# Mutating an antibody Fv against phosphoribosylglycinamide formyltransferase

The target is phosphoribosylglycinamide formyltransferase from the Terrabacteria group, possibly just one domain of it: MPNEVERIRALCLALPGVTEKLSHGEPTWFVKKSFVMFADHHHDDRLAFWCACTPEMQQAMIAAEPAKFFKPPYVGVRGWLGVYLDVPVDWDEVGDIVRQAYLLIAPKKLADQVT

The starting Fv, numbered sequentially along each chain: VH: QVQLQQSGADLVRPGASVKLSCTASGFFFDFFALHWVKQRPEQGLEWIGRINLFSGRTKYAPKFQDKATLTADTSSNTAYLQLSSLTSEDTAVYYCGRKQKAYSWGQGTTLTVSS VL: DIVMTQSQKLMSTSVGDRVSITCKASQIILNWLAWYQQKPGQSPKPLIYLASKRNTGVPDRFTGSGSGTDFTLTINNVQSDDLADYFCLQEYDPYVTFGAGTKLELK

This is the structural model for those sequences.
Amino acid sequence: MPNEVERIRALCLALPGVTEKLSHGEPTWFVKKSFVMFADHHHDDRLAFWCACTPEMQQAMIAAEPAKFFKPPYVGVRGWLGVYLDVPVDWDEVGDIVRQAYLLIAPKKLADQVT
Amino acid sequence: QVQLQQSGADLVRPGASVKLSCTASGFFFDFFALHWVKQRPEQGLEWIGRINLFSGRTKYAPKFQDKATLTADTSSNTAYLQLSSLTSEDTAVYYCGRKQKAYSWGQGTTLTVSS
Amino acid sequence: DIVMTQSQKLMSTSVGDRVSITCKASQIILNWLAWYQQKPGQSPKPLIYLASKRNTGVPDRFTGSGSGTDFTLTINNVQSDDLADYFCLQEYDPYVTFGAGTKLELK
Repeated sequence: MPNEVERIRALCLALPGVTEKLSHGEPTWFVKKSFVMFADHHHDDRLAFWCACTPEMQQAMIAAEPAKFFKPPYVGVRGWLGVYLDVPVDWDEVGDIVRQAYLLIAPKKLADQVT
Repeated sequence: QVQLQQSGADLVRPGASVKLSCTASGFFFDFFALHWVKQRPEQGLEWIGRINLFSGRTKYAPKFQDKATLTADTSSNTAYLQLSSLTSEDTAVYYCGRKQKAYSWGQGTTLTVSS
Repeated sequence: DIVMTQSQKLMSTSVGDRVSITCKASQIILNWLAWYQQKPGQSPKPLIYLASKRNTGVPDRFTGSGSGTDFTLTINNVQSDDLADYFCLQEYDPYVTFGAGTKLELK
């Protein structure tokens, strides 16, 4: 069975210009700047990833589904979103979340190839 | 907080098509889906599908795959349910809904298919 | 499809009673279960999410319990305003499914 990190990796690497590096011991994906970081029991006993988002959307998503979304440490104050992977996952929804994080960070030339 | 306003009751002939609408206010659309359900007195509630308002991505229950088409117009914050090849089995109340911890539903649209 | 079964279609009760409405899933759904109340001519109103958490504005006489496959909505000190249809739904699978409902009526 593919594990959660392989599924997140596949979603990220399918986007133009994405590279992968370790950051703080976790697989992290970049389009010049980081837009997704895996979080395997990174700050708690949960499996998750963190992704670029806006403060307004972060707050709205957490309010709507607090069992699925959270405010990650460090980057959460800048609007990054935590997404739990140790709950039932809608991978089409996760794909949309990853794509939106990419579009928020990517240079216009790369972003235009996705939209 | 979220308000979902649905189109008014409709009376249509068998074999026709109909397009029901659901307009949302008071929330961000970028990561949220609108869900549609069908309710008949003897059959209870049945999930039709959902549409992601950001990506346009849809997911349908198998029973509705060839009956229903979900679309959205992000400029007007409106989602649509189109039902084709109408029969008496399509007579029902149709609800749109959004997840806010639990589902929050619109007021419903009564569709009557009568020869 | 995950089948949600509410074995009781109709329950008769009196004001002040305690009533338990059951819902059984055809497979393990952990705690991804919600309860809804619906009165005639109205849209369903959320009562309980994640099996046991009360939605905003729901009186504490409504209690959800259970996990896995067997779930219960308990209404303590039934009021006349509680007479309605009650149904469960599962959110474990992206293909949401509903119980057929239990109607609560006065004796």

Every structure and binding outcome here comes from computer prediction, not measurement.

## What happens with leucine in place of VH Phe32 and arginine in place of VL Leu30?

VH Phe32 rests against the target's Ala60, Met61 and Ala64, while VL Leu30 makes no lasting contact. (Binder residues always carry VH or VL; other numbered residues are the target's.)

The pair is predicted to improve binding and becomes the working design. The leucine keeps Met61 and Ala64, and the arginine hydrogen-bonds to the backbone of Asp86. A better fit against the helix or the added bond could be responsible.

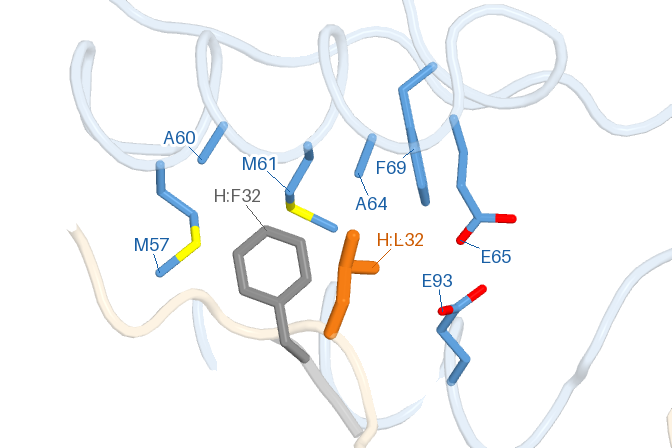
Leucine (new, orange) in place of VH Phe32 (old, gray), with target residues in blue, including Ala60, Met61 and Ala64. Only one of the repeated predictions is pictured each time, with dashes for its possible hydrogen bonds; the discussion ignores those that don't recur across predictions.

## How does phenylalanine in place of VL Leu50 fare?

VL Leu50 lies against Ala67 in a target loop.

The calculation strongly disfavors this candidate. The ring still touches Ala67, but VH Phe31 loses Ile97. Extra bulk may shift the Fv, though the contacts hardly explain so large an effect.

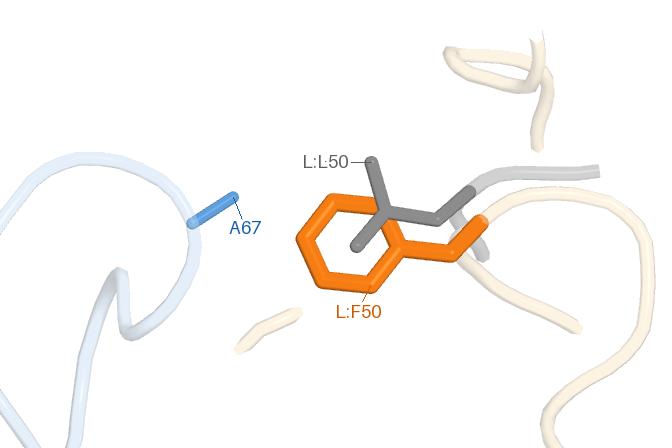
Phenylalanine in place of VL Leu50, beside Ala67.

## What about histidines in place of VH Arg57 and VH Lys99?

VH Arg57 touches Asp92 and forms a salt bridge with Asp96. VH Lys99 forms one with Glu65.

Together the mutations are predicted to be very damaging, and no reliable complex emerges. Histidine is shorter and mostly neutral, so it probably replaces these charge pairs poorly. Either mutation could be the main cause.

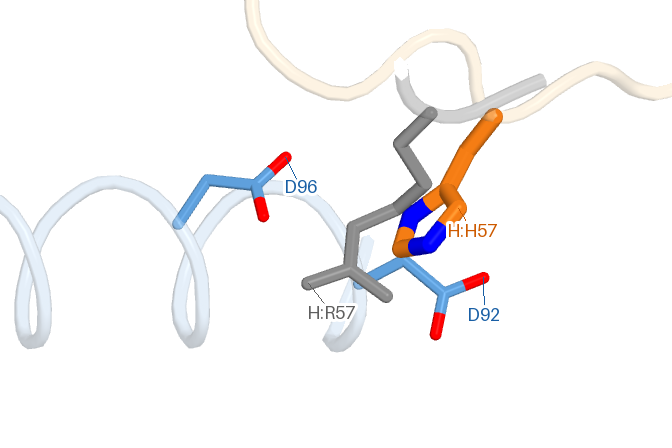
Histidine in place of VH Arg57, with Asp92 and Asp96.

## What does glycine in place of VH Lys101 do?

VH Lys101 leans on Pro66 and makes a backbone-to-backbone hydrogen bond with Ala64.

This mutation is expected to hurt. Glycine bonds to the backbones of Ala63 and Ala64 but gives up Pro66, and the salt bridges from VH Lys59 to Asp92 and VH Lys99 to Glu65 disappear. Losing the side chain may loosen CDR-H3 and alter how the Fv sits.

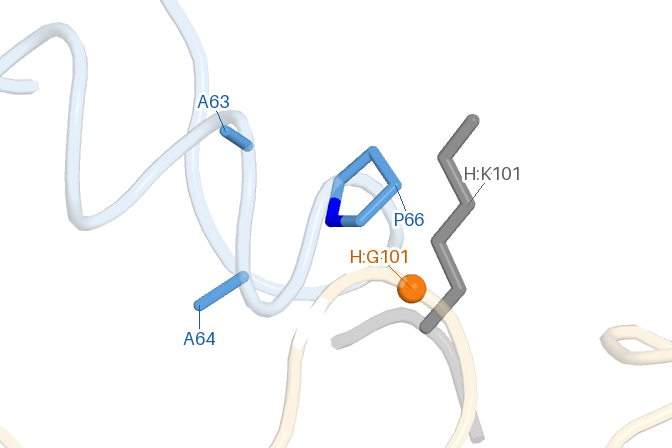
Glycine in place of VH Lys101, near Ala63, Ala64 and Pro66.

## How does the target receive glutamate in place of VH Ser55?

VH Ser55 hydrogen-bonds to Asp96.

Glutamate is predicted to impair binding. It forms a salt bridge with Arg99 and a hydrogen bond with Gln100, and VH Asn52 gains a bond to Asp96. But the glutamate also presses against Asp96, and repulsion between these acids likely outweighs the gains.

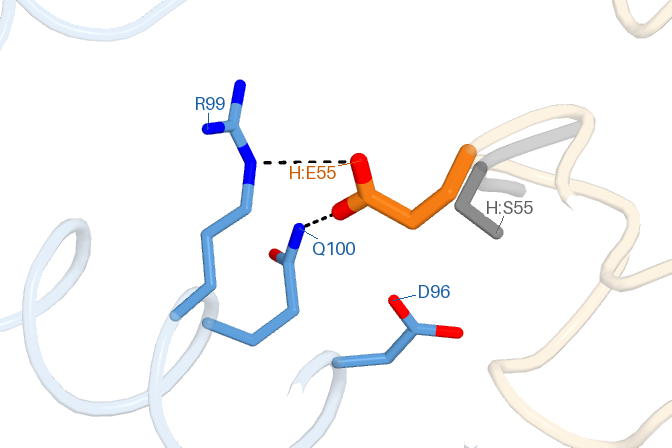
Glutamate in place of VH Ser55, among Asp96, Arg99 and Gln100.

## What follows from histidine in place of VH Lys59 and tryptophan in place of VH Lys101?

VH Lys59 pairs with Asp92, and VH Lys101 meets Ala64 and Pro66.

This candidate is heavily disfavored by the calculation, which cannot place it with confidence. Shedding positive charge near an acidic surface may be costly, and tryptophan may crowd the Pro66 loop. The effects cannot be separated.

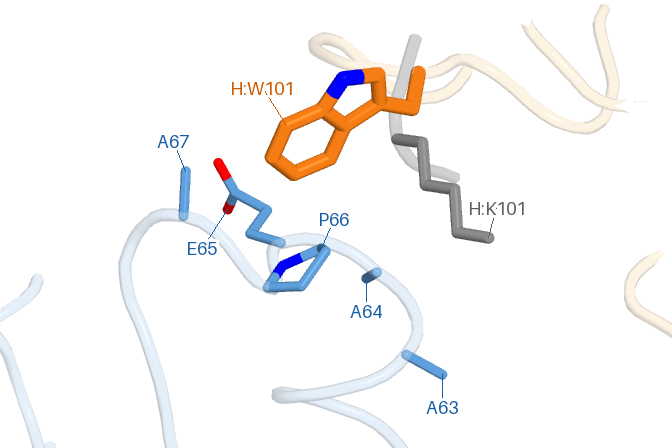
Tryptophan in place of VH Lys101, laid onto the working design's pose near Ala64, Glu65 and Pro66.

## What about asparagine in place of VH Phe54 and arginine in place of VL Tyr92?

VH Phe54 has no persistent partner in the working design, while VL Tyr92 sits against Pro88.

The pair is expected to hurt badly, and the binding geometry becomes uncertain. Aromatic rings stack well on proline, so losing the tyrosine is a plausible cause, although the asparagine may contribute.

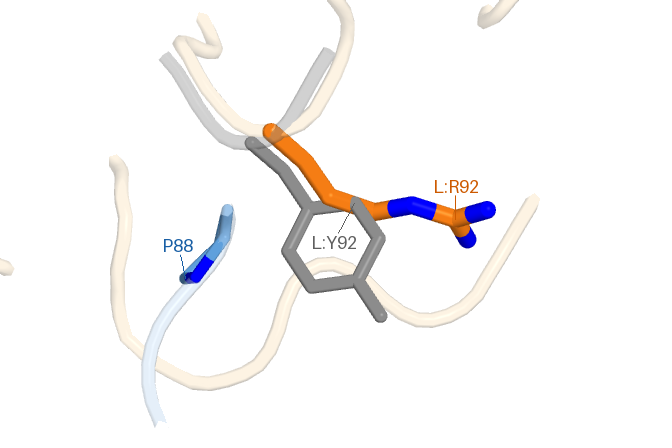
Arginine in place of VL Tyr92, laid onto the working design's pose beside Pro88.

## How does arginine in place of VH Ser55 fare?

The serine's partner is still Asp96, through a hydrogen bond.

Arginine is predicted to be advantageous and joins the working design. It forms a salt bridge with Asp96 and lies along Arg99 despite their like charges. VH Arg57 and VH Lys59 lose their bridges to Asp96 and Asp92, while VH Arg50 picks up Asp92 and VH Asp30 reaches Met61. Given the glutamate result, Asp96 seems to matter more here than Arg99.

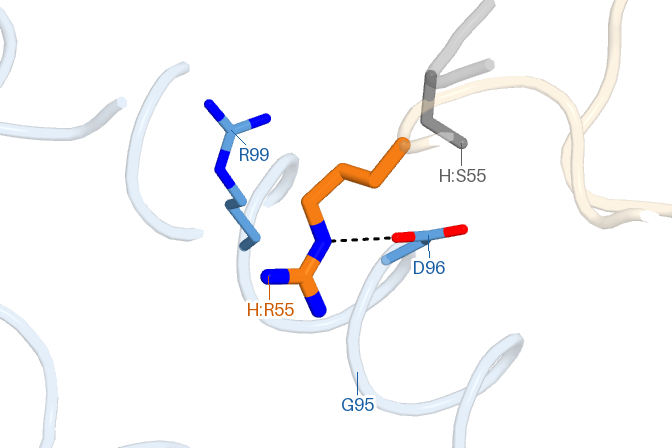
Arginine in place of VH Ser55, with Gly95, Asp96 and Arg99.

## What happens with phenylalanine in place of VH Leu32 and serine in place of VH Arg55?

Both mutations restore starting residues. VH Leu32 now touches Met61 and Glu65, and VH Arg55 engages Asp96 and Arg99.

The double reversion is predicted to impair binding severely. Phenylalanine keeps only Met61, serine hydrogen-bonds to Asp96, and VH Phe31 loses Asp96 and Ile97. The returning bridges from VH Arg57 and VH Lys59 apparently cannot compensate. A poorer fit for the ring may add to the loss of the arginine.

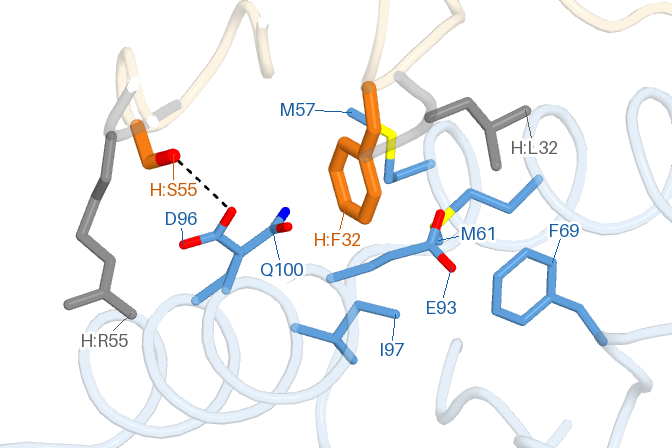
Phenylalanine in place of VH Leu32 and serine in place of VH Arg55, near Met61, Glu93 and Asp96.

## What do aspartate in place of VL Glu91 and glutamine in place of VL Tyr92 do?

VL Glu91 only grazes Pro88, whereas VL Tyr92 rests on it.

The calculation disfavors this candidate by a wide margin. Glutamine still reaches Pro88, but aspartate has no stable contact. Salt bridges rearrange across VH, with VH Arg50 losing Asp92. Again the proline may need a ring, though the tyrosine is never mutated alone.

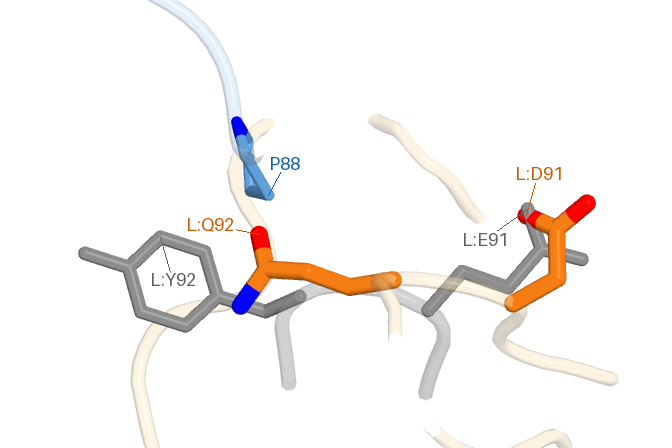
Aspartate in place of VL Glu91 and glutamine in place of VL Tyr92, beside Pro88.

## What about leucine in place of VH Asn52 and lysine in place of VH Arg57?

VH Asn52 brushes Asp90, Asp92, Glu93 and Asp96, and VH Arg57 touches Asp92.

These mutations are expected to help, and both enter the working design. Leucine settles against Asp92 and Glu93, lysine keeps Asp92, and VH Phe54 gains Arg99, although VH Asp30 and VH Phe31 lose some contacts. Leucine may fill space against the acids' carbon atoms while lysine preserves the charge, but neither can be credited alone.

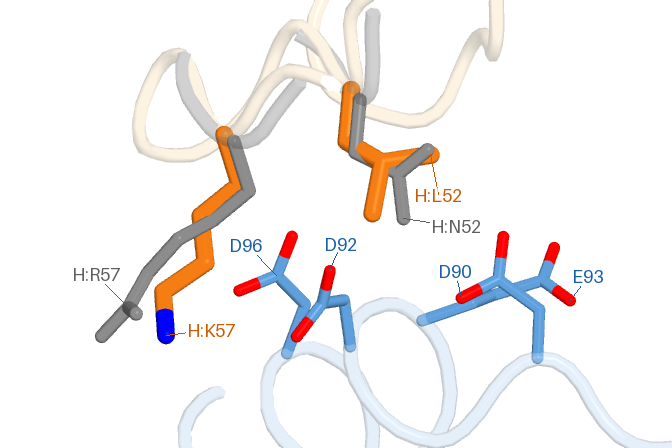
Leucine in place of VH Asn52 and lysine in place of VH Arg57, facing Asp90, Asp92, Glu93 and Asp96.

## How do leucine in place of VH Phe31 and serine in place of VH Arg55 fare?

VH Phe31 contacts Met57 and Gln100, while VH Arg55 bridges to Asp96 and lies along Arg99.

The pair is predicted to be tolerated, with no clear gain, so the working design stands. Leucine adds Met61 and Asp96 to the ring's partners, and serine hydrogen-bonds to Asp96. Either the effects cancel or neither matters much here.

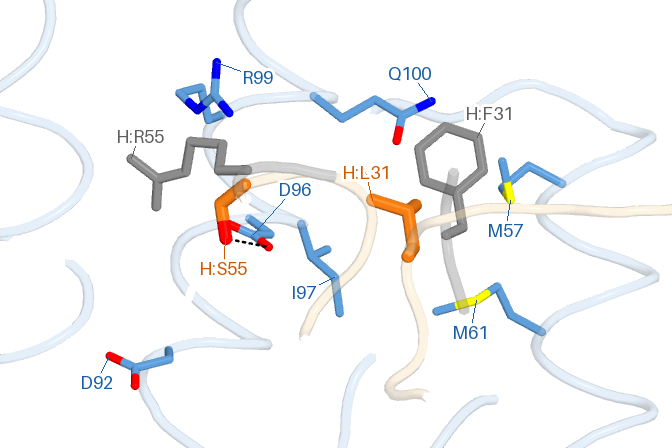
Leucine in place of VH Phe31 and serine in place of VH Arg55, near Met57, Met61, Asp96 and Gln100.

## What does leucine in place of VH Phe31 do alone?

The ring being replaced again touches Met57 and Gln100.

Predicted binding is essentially unchanged, and phenylalanine stays. As in the previous candidate, leucine also reaches Met61 and Asp96, VH Leu32 gains Met61, and VH Phe28 loses Ala60, perhaps an even trade. The comparison also suggests that VH Arg55 adds little over serine in this setting.

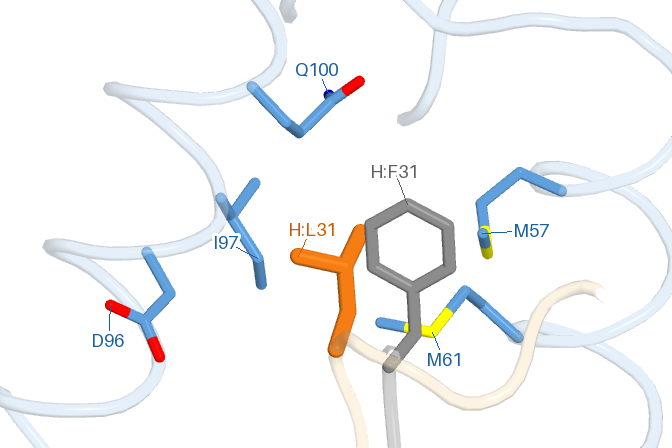
Leucine in place of VH Phe31, among Met57, Met61, Asp96 and Gln100.

## What follows from glutamate in place of VH Lys57 and alanine in place of VH Arg98?

VH Lys57 lies against Asp92, and VH Arg98 just skims Ala64.

This candidate is predicted to be damaging. Glutamate keeps Asp92 but brings negative charge close to Asp96, and alanine makes no consistent contact. CDR-H1 gains contacts, while VH Lys99 no longer nestles against Glu65. Repulsion is a likely cause, though removing the arginine could also reshape CDR-H3.

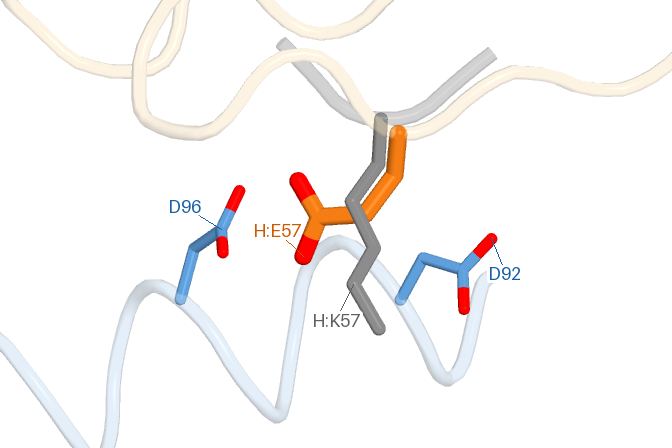
Glutamate in place of VH Lys57, near Asp92 and Asp96.

## What about leucine in place of VH Phe31 and proline in place of VH Ala33?

VH Phe31 meets Met57 and Gln100, while VH Ala33 has no regular partner.

The calculation neither favors nor disfavors the pair, and it is not carried forward. Leucine behaves as before, and proline only grazes Glu93. VH Phe29 takes over Ala60 from VH Phe28, and VH Leu32 gains Met61 and Phe69. The loop seems to rearrange without net benefit.

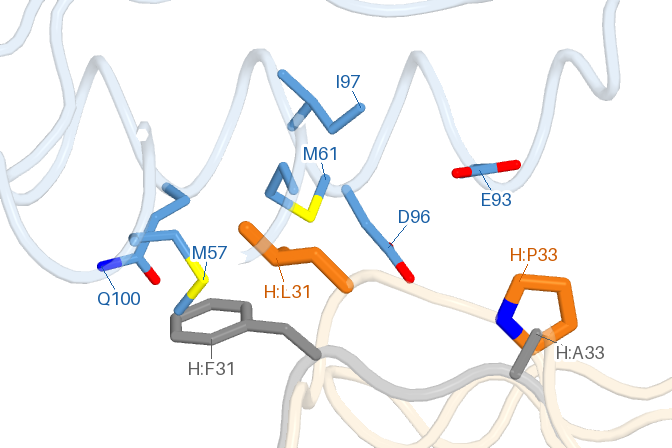
Leucine in place of VH Phe31 and proline in place of VH Ala33, near Met57, Met61, Glu93 and Gln100.

## What does this target want from a binder?

The best design carries VH Leu32, VH Leu52, VH Arg55, VH Lys57 and VL Arg30. It is predicted to bind far better than the start, with a confidently modelled interface.

Its sequence: VH: QVQLQQSGADLVRPGASVKLSCTASGFFFDFLALHWVKQRPEQGLEWIGRILLFRGKTKYAPKFQDKATLTADTSSNTAYLQLSSLTSEDTAVYYCGRKQKAYSWGQGTTLTVSS VL: DIVMTQSQKLMSTSVGDRVSITCKASQIIRNWLAWYQQKPGQSPKPLIYLASKRNTGVPDRFTGSGSGTDFTLTINNVQSDDLADYFCLQEYDPYVTFGAGTKLELK

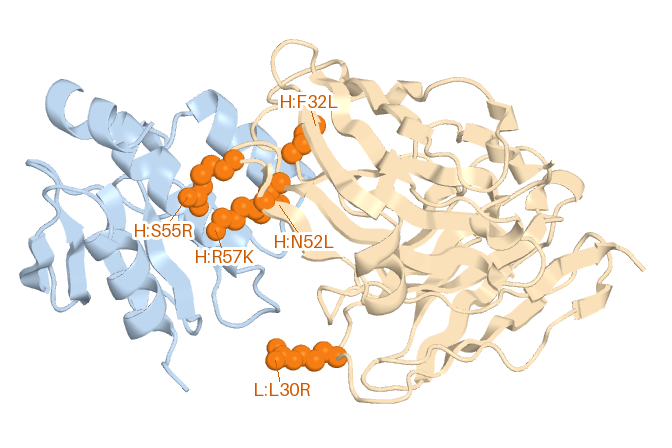
The final complex, with the target pale blue, the binder pale orange and side chains that differ from the start as orange spheres.

The predictions favor positive CDR-H2 side chains facing the target's acidic patch: VH Arg50 at Asp90 and Asp92, VH Lys57 at Asp92, and VH Arg55 at Asp96, although serine can serve there alongside VH Leu31. VH Leu52 and VH Phe54 add nonpolar contact nearby.

Around Met57, the modelled interface uses hydrophobic residues: VH Phe28, and phenylalanine or leucine at VH position 31. Along the target's loops, the favored designs keep VH Lys99 at Glu65, VH Lys101 at Ala64 and Pro66, VL Leu50 at Ala67, VL Arg30 at the Asp86 backbone, and the rings of VL Trp32 and VL Tyr92 at Pro88.

The predictions argue against glutamate near Asp96, phenylalanine at VL position 50 and glycine at VH position 101. On the less direct evidence of paired mutations, they also discourage replacing VL Tyr92 or trading the interface's lysines and arginines for histidine.